Q: The target is a bacterial lipoyl-binding domain-containing protein: MAIVEIPAPMTGSIKELLVAVGDSVTEGQELLFLESMKMEIPVESPSAGTITEILVEPPQPVDEGALLIRLEA

The starting binder is a nanobody: DVQLVESGGGLVQAGGSLRLSCAASGFKFSSSSMYWGRQAPGKGREWVSGILGRRGRIAYASSVKGRFTISRDNAKNTLYLQMNNLKPEDTALYYCAKISLDPDYKLYWGQGTQVTVSS

Co-folded model of the target and the binder:
């Protein structure tokens, strides 16, 4: 029963969203791909939970630390 | 604490080979995405290769594909980069990296190991 916030681990741009608001996810599940320095980096969920917000959309540039997704664990 | 310690750099002639190692501790290595990056003098840092996500997908930058091979040994908590057919443009400080889910979901870099390729 906690809100988990998932920030960008590095500067890049949003390449592809893999989940939608309302989806159930598991620990380690890939949530989106971030393109950074010409490589696609998976951003993974730190825990199981339900996606409550997606704050970005491709092709959106993001800085390291920008909030991408909230989920309820 | 997350610790990443790179080694294996050095001076090598063009066409030569080096193998880099990254000793990792302070996290669950076998389930982590692991990366190599590099930074040439006066340039920005770039990704070289990674073992990505739960499925362990392997990716390479186009400039190194076919010449570099990433691997890991989960029993030794060690990431490797085998670099063959080295070129002067491969000269850089090479870094091991990982994304930590605890505490801050942040990218952690090692201190780097220097690779210098002479013509």
């Amino acid at each position: 029963m906690a809100i988990v916030e998932i920030p960008a681990p590095m500067t890049g741009s949003i390449k592809e969203l893999l989940v939608a608001v309302g989806d159930s996810v598991t620990e380690g599940q890939e949530l989106l791909f971030l393109e950074s320095m010409k490589m696609e980096i998976p951003v993974e969920s730190p825990s199981a939970g339900t996606i409550t917000e997606i704050l970005v959309e491709p092709p959106q540039p993001v800085d390291e630390g920008a909030l991408l997704i909230r989920l309820e664990a | 604490d997350v610790q990443l310690v790179e080694s294996g750099g050095g001076l090598v002639q063009a066409g030569g080979s080096l193998r880099l190692s990254c000793a990792a501790s302070g996290f669950k290595f076998s389930s982590s995405s692991m990366y190599w990056g590099r930074q040439a003098p006066g340039k920005g840092r770039e990704w070289v290769s990674g073992i990505l996500g739960r499925r362990g997908r392997i990716a390479y930058a186009s400039s190194v594909k076919g010449r570099f091979t990433i691997s890991r040994d989960n029993a030794k908590n060690t990431l490797y980069l085998q670099m063959n057919n080295l070129k002067p443009e491969d000269t850089a400080l090479y870094y091991c990296a990982k994304i930590s889910l605890d505490p801050d979901y942040k990218l952690y870099w090692g201190q780097g190991t220097q690779v210098t390729v002479s013509s």

Where do they meet?

A: On the target's strands and loops. CDR3 covers the target's Ile6, Pro7, Pro9, Met10, Val43 and Pro46, while CDR2 reaches its Glu27, Phe33, Pro42 and Glu44. The nanobody's Tyr35 and Trp47 lie against target Ile41, with Trp47 also meeting nearby methionines. Numbering is sequential along each chain, with no antibody scheme. All structures and outcomes here are computed predictions, not measurements.

Q: What does the nanobody substitution p.Tyr105Ser do in the first round?

A: Tyr105, in CDR3, rests on target Ile6, Pro7, Pro9 and Val43 and hydrogen-bonds to the Glu44 backbone. Serine scores below the starting design, which remains the reference, meaning the best design so far. No reliable complex emerges, perhaps because nothing in this variant replaces the lost ring.

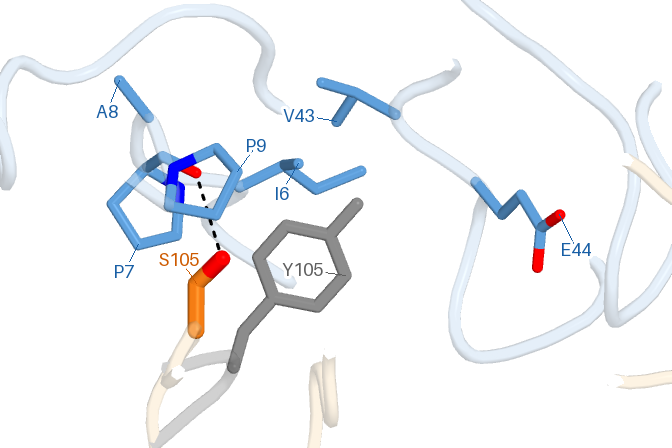
The p.Tyr105Ser site, with the old side chain gray, the new one orange, and target residues including Pro7, Pro9 and Val43 blue. Throughout, dashed lines are the polar contacts of just the one model drawn; some don't hold up in repeat predictions, and the text doesn't count them.

Q: And p.Leu101Glu?

A: Leu101, also in CDR3, leans on target Pro46. Glutamate is strongly disfavored by the calculation, and its placement is uncertain. A negative charge probably suits neither that nonpolar contact nor the nearby target Glu44.

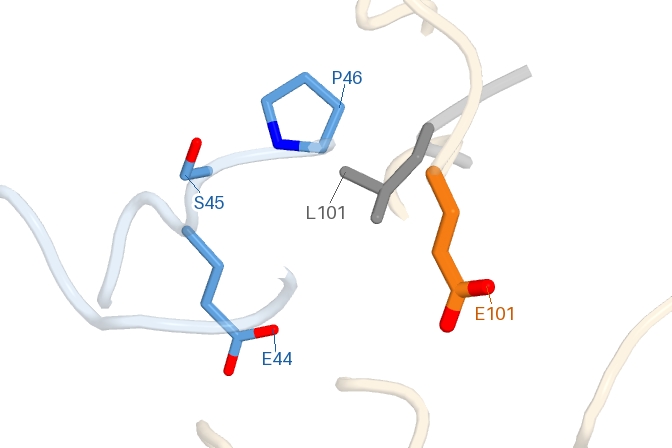
The p.Leu101Glu substitution beside target Glu44, Ser45 and Pro46.

Q: What about p.Ser33Asn, p.Gly53Asn, p.Arg55Tyr and p.Leu101Lys together?

A: Ser33 in CDR1 grazes target Glu44. In CDR2, Gly53 skims target Glu30, Pro42 and Glu44, and Arg55 has no stable partner. Leu101 meets target Pro46. The variant scores far below the reference, with no dependable binding geometry. Charge at 101 is again a suspect, but its effect is not isolated.

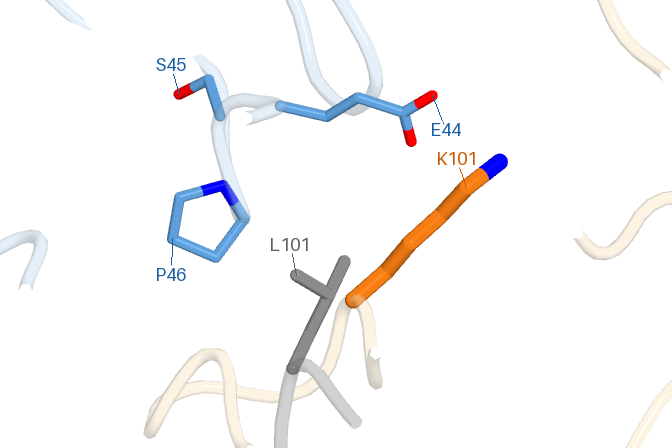
The p.Leu101Lys substitution near target Glu44, Ser45 and Pro46.

Q: How do p.Ile58Lys, p.Ile99Leu, p.Leu101Arg and p.Asp104Gly fare?

A: Ile99 touches target Pro9 and Leu101 target Pro46, while Ile58 and Asp104 make no lasting contact. This set underperforms badly in silico and cannot be placed reliably. Disturbing those nonpolar CDR3 contacts may be the cause.

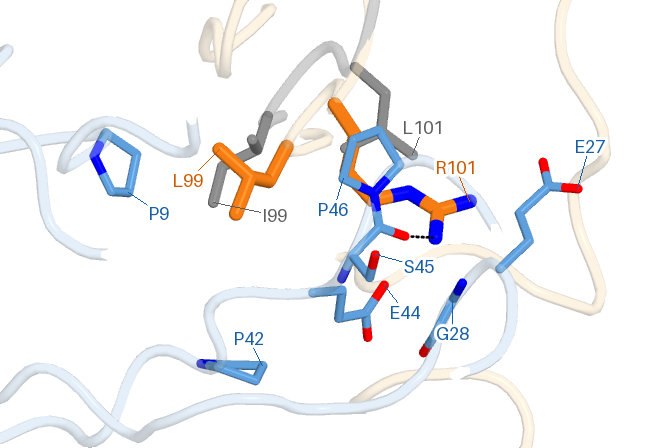
The p.Leu101Arg and p.Ile99Leu substitutions with target Pro9, Glu44 and Pro46.

Q: What happens with p.Arg54Ile, p.Ile58Leu, p.Asp102Gly and p.Leu107Ile?

A: Arg54, in CDR2, lies against target Gly28 and forms backbone hydrogen bonds with Glu27 and Glu44. Leu107, in CDR3, touches target Met10, and Ile58 and Asp102 lack steady partners. The result is level with the reference, which stays.

Ile54 loses the arginine's contacts, Ile107 keeps target Met10, and Tyr105 lets go of target Val43 and its Glu44 bond. Meanwhile, framework Glu46 gains a salt bridge to target Lys38, and Trp47 a backbone hydrogen bond to target Met37. Gains and losses may cancel.

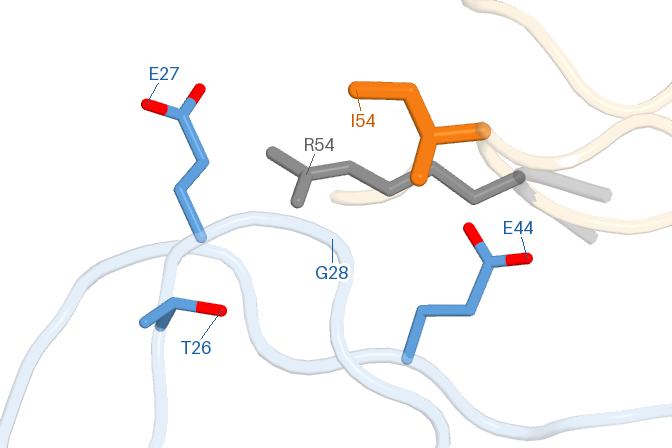
The p.Arg54Ile substitution beside target Glu27, Gly28 and Glu44.

Q: And p.Arg54Ile, p.Leu101Phe, p.Asp102Gly and p.Tyr105Ser?

A: Beforehand, Arg54 holds target Glu27, Gly28 and Glu44, Leu101 meets target Pro46, Asp102 is unengaged, and Tyr105 covers the patch around target Pro9 and Val43. The combination is predicted to bind far more tightly and becomes the reference.

Phe101 now sits against target Pro9, Val43 and Glu44. Ser105 touches target Pro7 and Pro9 and hydrogen-bonds to the Pro7 backbone. Gly102 only brushes the target, and Ile54 has no steady contact. The new ring seems to take over the tyrosine's patch, which could explain why serine is acceptable here though disfavored alone. No single substitution can take the credit.

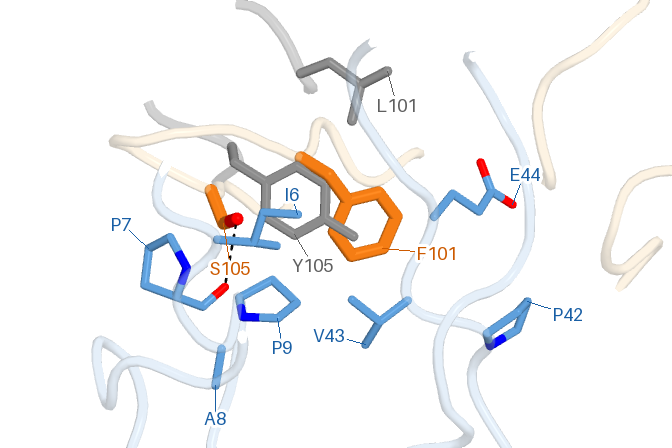
The p.Tyr105Ser and p.Leu101Phe substitutions with target Pro7, Pro9, Val43 and Glu44.

Q: From that reference, what does p.Ile54Thr do?

A: Ile54 has no regular partner, and the prediction is essentially unchanged, so isoleucine stays. Threonine finds no partner either, which probably explains the indifference.

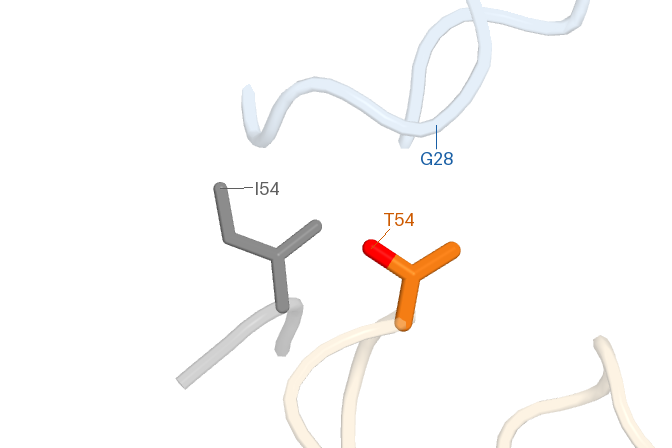
The p.Ile54Thr substitution near target Gly28.

Q: What about p.Ile99Leu alone?

A: Ile99 lies against target Pro9 and Met10. Leucine scores far below the reference. It touches the same residues, so the contacts do not explain the loss. Isoleucine's branch near the backbone may fit better or help shape CDR3.

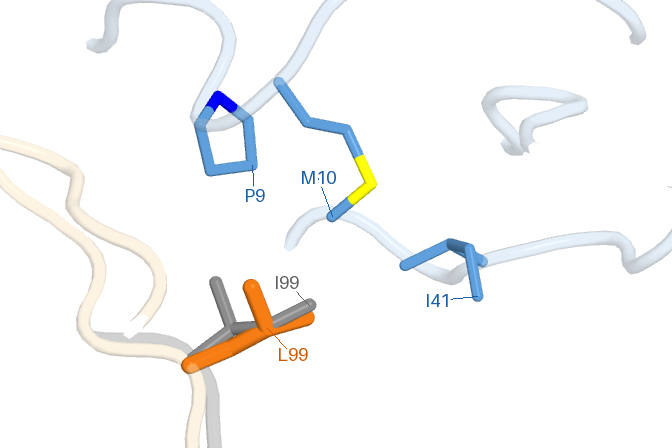
The p.Ile99Leu substitution with target Pro9, Met10 and Ile41.

Q: And p.Ile54Pro, p.Ile99Leu, p.Phe101Glu and p.Gly102Asp together?

A: Ile54 is unengaged, Ile99 and Phe101 share target Pro9 and its surroundings, and Gly102 skims target Glu5 to Pro7 and Pro46. The calculation heavily disfavors this set and yields no trustworthy complex. Leucine at 99 is already costly alone, and new acids near target glutamates may add repulsion.

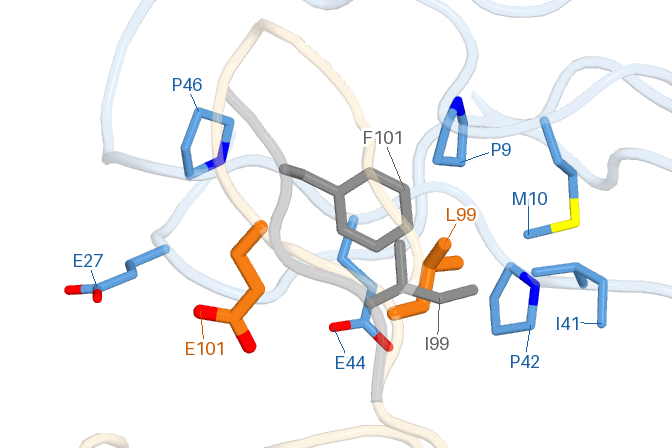
The p.Phe101Glu and p.Ile99Leu substitutions, overlaid on the reference pose, near target Pro9, Met10 and Glu44.

Q: What does p.Phe101Glu do by itself?

A: Phe101 covers target Pro9, Val43 and Glu44. With glutamate, the nanobody is predicted to bind much more weakly, and its position is unresolved. This echoes p.Leu101Glu and suggests that the spot needs nonpolar surface.

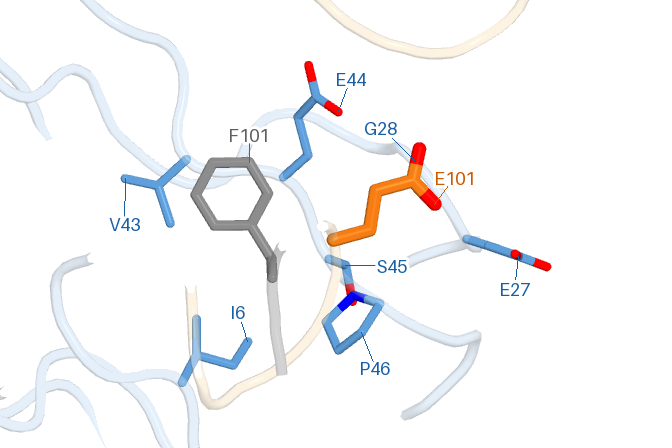
The p.Phe101Glu substitution, overlaid on the reference pose, beside target Val43, Glu44 and Pro46.

Q: And p.Phe101Ile?

A: This replaces the same ring on target Pro9, Val43 and Glu44, and it underperforms in silico by a wide margin. Isoleucine only grazes those residues, along with target Ile6 and Pro46. Being hydrophobic is apparently not enough without phenylalanine's reach and flat face.

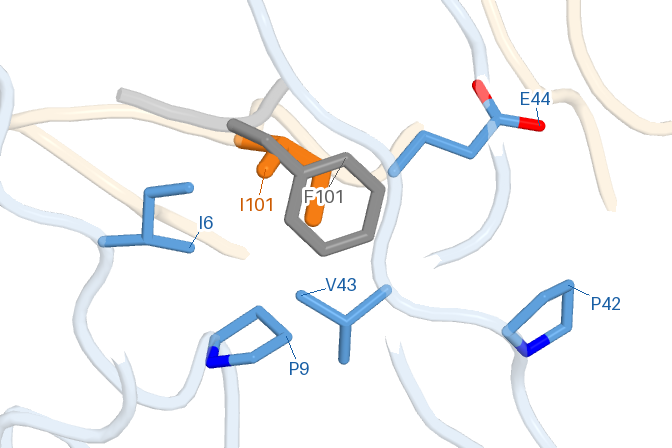
The p.Phe101Ile substitution with target Pro9, Val43 and Glu44.

Q: How does p.Tyr35Phe fare?

A: Tyr35, in CDR1, rests on target Ile41. Phenylalanine scores below the reference. It keeps that contact and adds target Met39, while nanobody Arg57 picks up target Phe33, so the contacts leave the drop unexplained. The hydroxyl may support the nanobody's own structure.

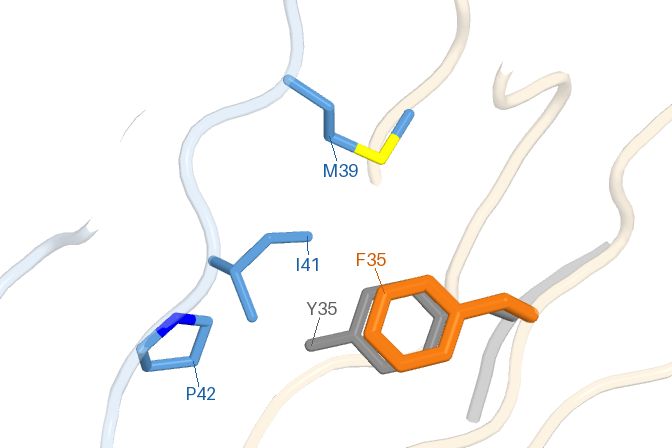
The p.Tyr35Phe substitution beside target Met39, Ile41 and Pro42.

Q: What about p.Ser33Thr?

A: Ser33 hydrogen-bonds to target Glu44 in the current reference. Threonine is disfavored by the calculation. The bond survives and nanobody Pro103 gains contact with target Val4, so the cause is unclear, though the extra methyl might crowd the site.

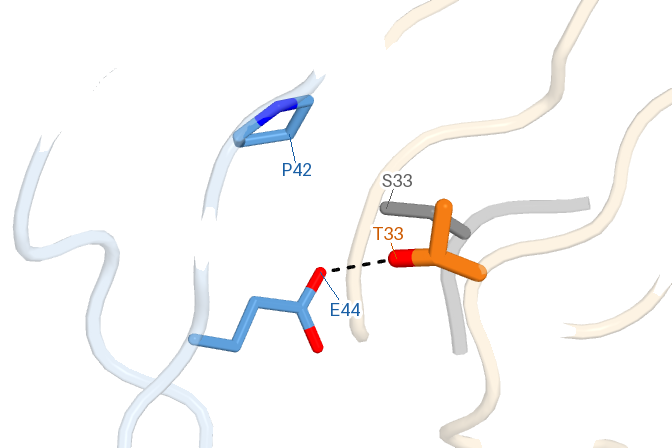
The p.Ser33Thr substitution with target Pro42 and Glu44.

Q: And p.Leu52Thr?

A: Leu52, in CDR2, leans on target Pro42. Threonine outperforms it in silico and is carried into the new reference. Thr52 lies against target Glu44, Ile54 now reaches target Glu27 and Gly28, and Arg55 meets target Gln29. A smaller, polar residue plausibly lets CDR2 settle against this polar loop.

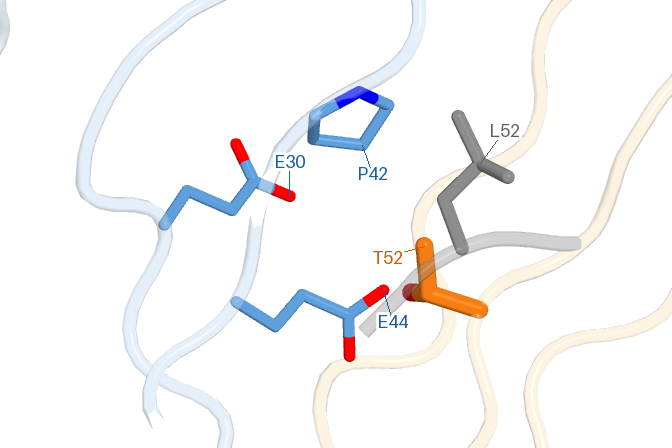
The p.Leu52Thr substitution, with the old binder overlaid on the new pose, near target Glu30, Pro42 and Glu44.

Q: What does p.Lys106Arg do?

A: Lys106, in CDR3, only brushes target Pro9. The variant scores about the same, and the reference stands. Arginine keeps both the charge and the glancing contact, so the target probably sees little difference.

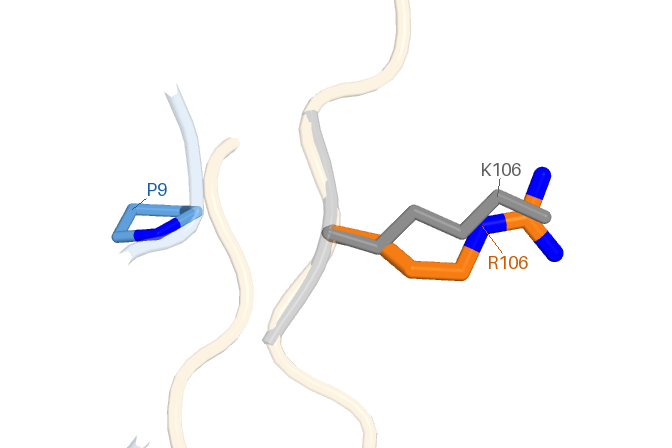
The p.Lys106Arg substitution near target Pro9.

Q: How about a round with p.Thr52Lys, p.Arg55Leu, p.Phe101Tyr and p.Ser105Tyr?

A: Thr52 touches target Glu44, Arg55 target Gln29, and Phe101 target Pro9, Val43 and Glu44. Ser105 holds target Pro7 and Pro9. Predicted binding is far weaker than the reference's.

Lys52 forms salt bridges with target Glu30 and Glu44 and bonds to the Gly28 backbone, but Leu55 disengages and Ile54 loses target Gly28. Tyr101 bonds to the target's Pro42 backbone, Tyr105 lacks serine's hydrogen bond, and both leave target Pro9. The rings may compete for space, though blame cannot be assigned. New polar bonds evidently need not improve a design.

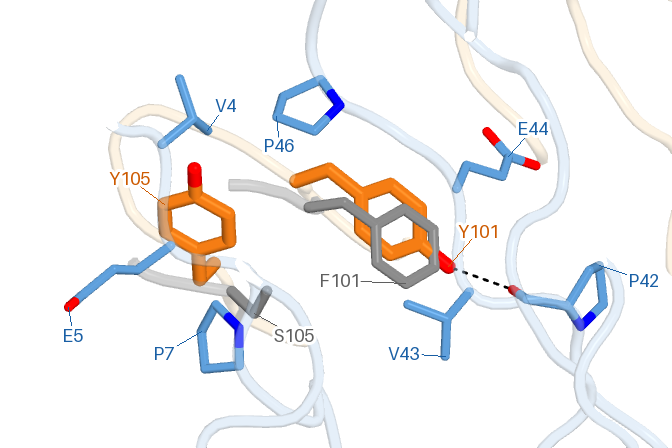
The p.Phe101Tyr and p.Ser105Tyr substitutions with target Pro7, Pro42, Val43 and Glu44.

Q: And p.Leu107Val?

A: Leu107 rests on target Met10. Valine scores above the reference and is kept. It touches both Pro9 and Met10 of the target, suggesting that the shorter side chain fits this loop more snugly.

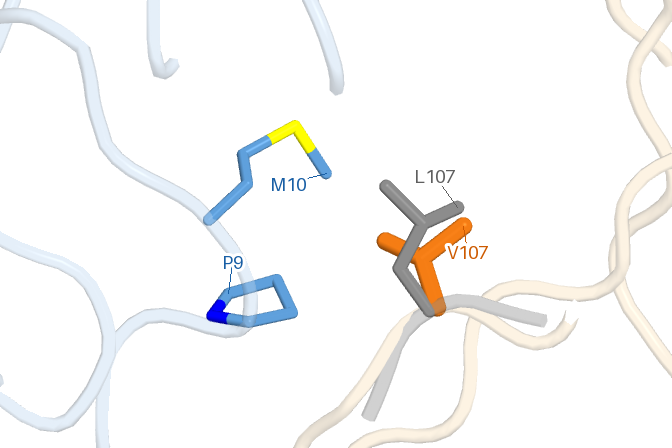
The p.Leu107Val substitution beside target Pro9 and Met10.

Q: Which design is best overall?

A: The one carrying p.Leu52Thr, p.Arg54Ile, p.Leu101Phe, p.Asp102Gly, p.Tyr105Ser and p.Leu107Val. It is predicted to bind far more tightly than the start, with a confidently modelled interface.

Its sequence is: DVQLVESGGGLVQAGGSLRLSCAASGFKFSSSSMYWGRQAPGKGREWVSGITGIRGRIAYASSVKGRFTISRDNAKNTLYLQMNNLKPEDTALYYCAKISFGPDSKVYWGQGTQVTVSS

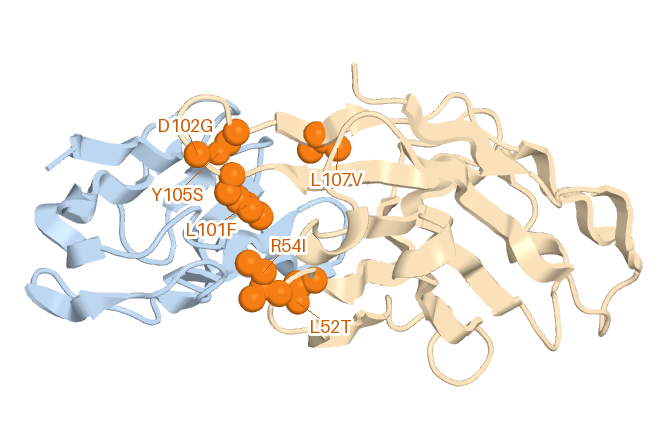
The whole final complex, with the target pale blue, the binder pale orange, and side chains that differ from the start as orange spheres.

Q: So what does this target want from a binder?

A: The predictions favor closely fitted nonpolar cover over target Pro9, Met10 and Val43. In CDR3 that means phenylalanine at 101, isoleucine at 99 and valine at 107. Alongside that phenylalanine, a small serine at 105 bonds to the target's backbone.

Near target Glu44, they favor small polar residues, serine at 33 and threonine at 52, with nanobody Ile54, Arg55 and Arg57 lining the target loop from Thr26 to Glu30. Tyrosine is preferred at 35, against target Met39 and Ile41. Framework Trp47 and Trp109 cover target Met37, and framework Glu46 pairs with target Lys38, although no round varies those positions.

The predictions argue against charge or isoleucine at 101, leucine at 99, threonine at 33 and phenylalanine at 35, and against removing the ring at 105 without another to cover its patch.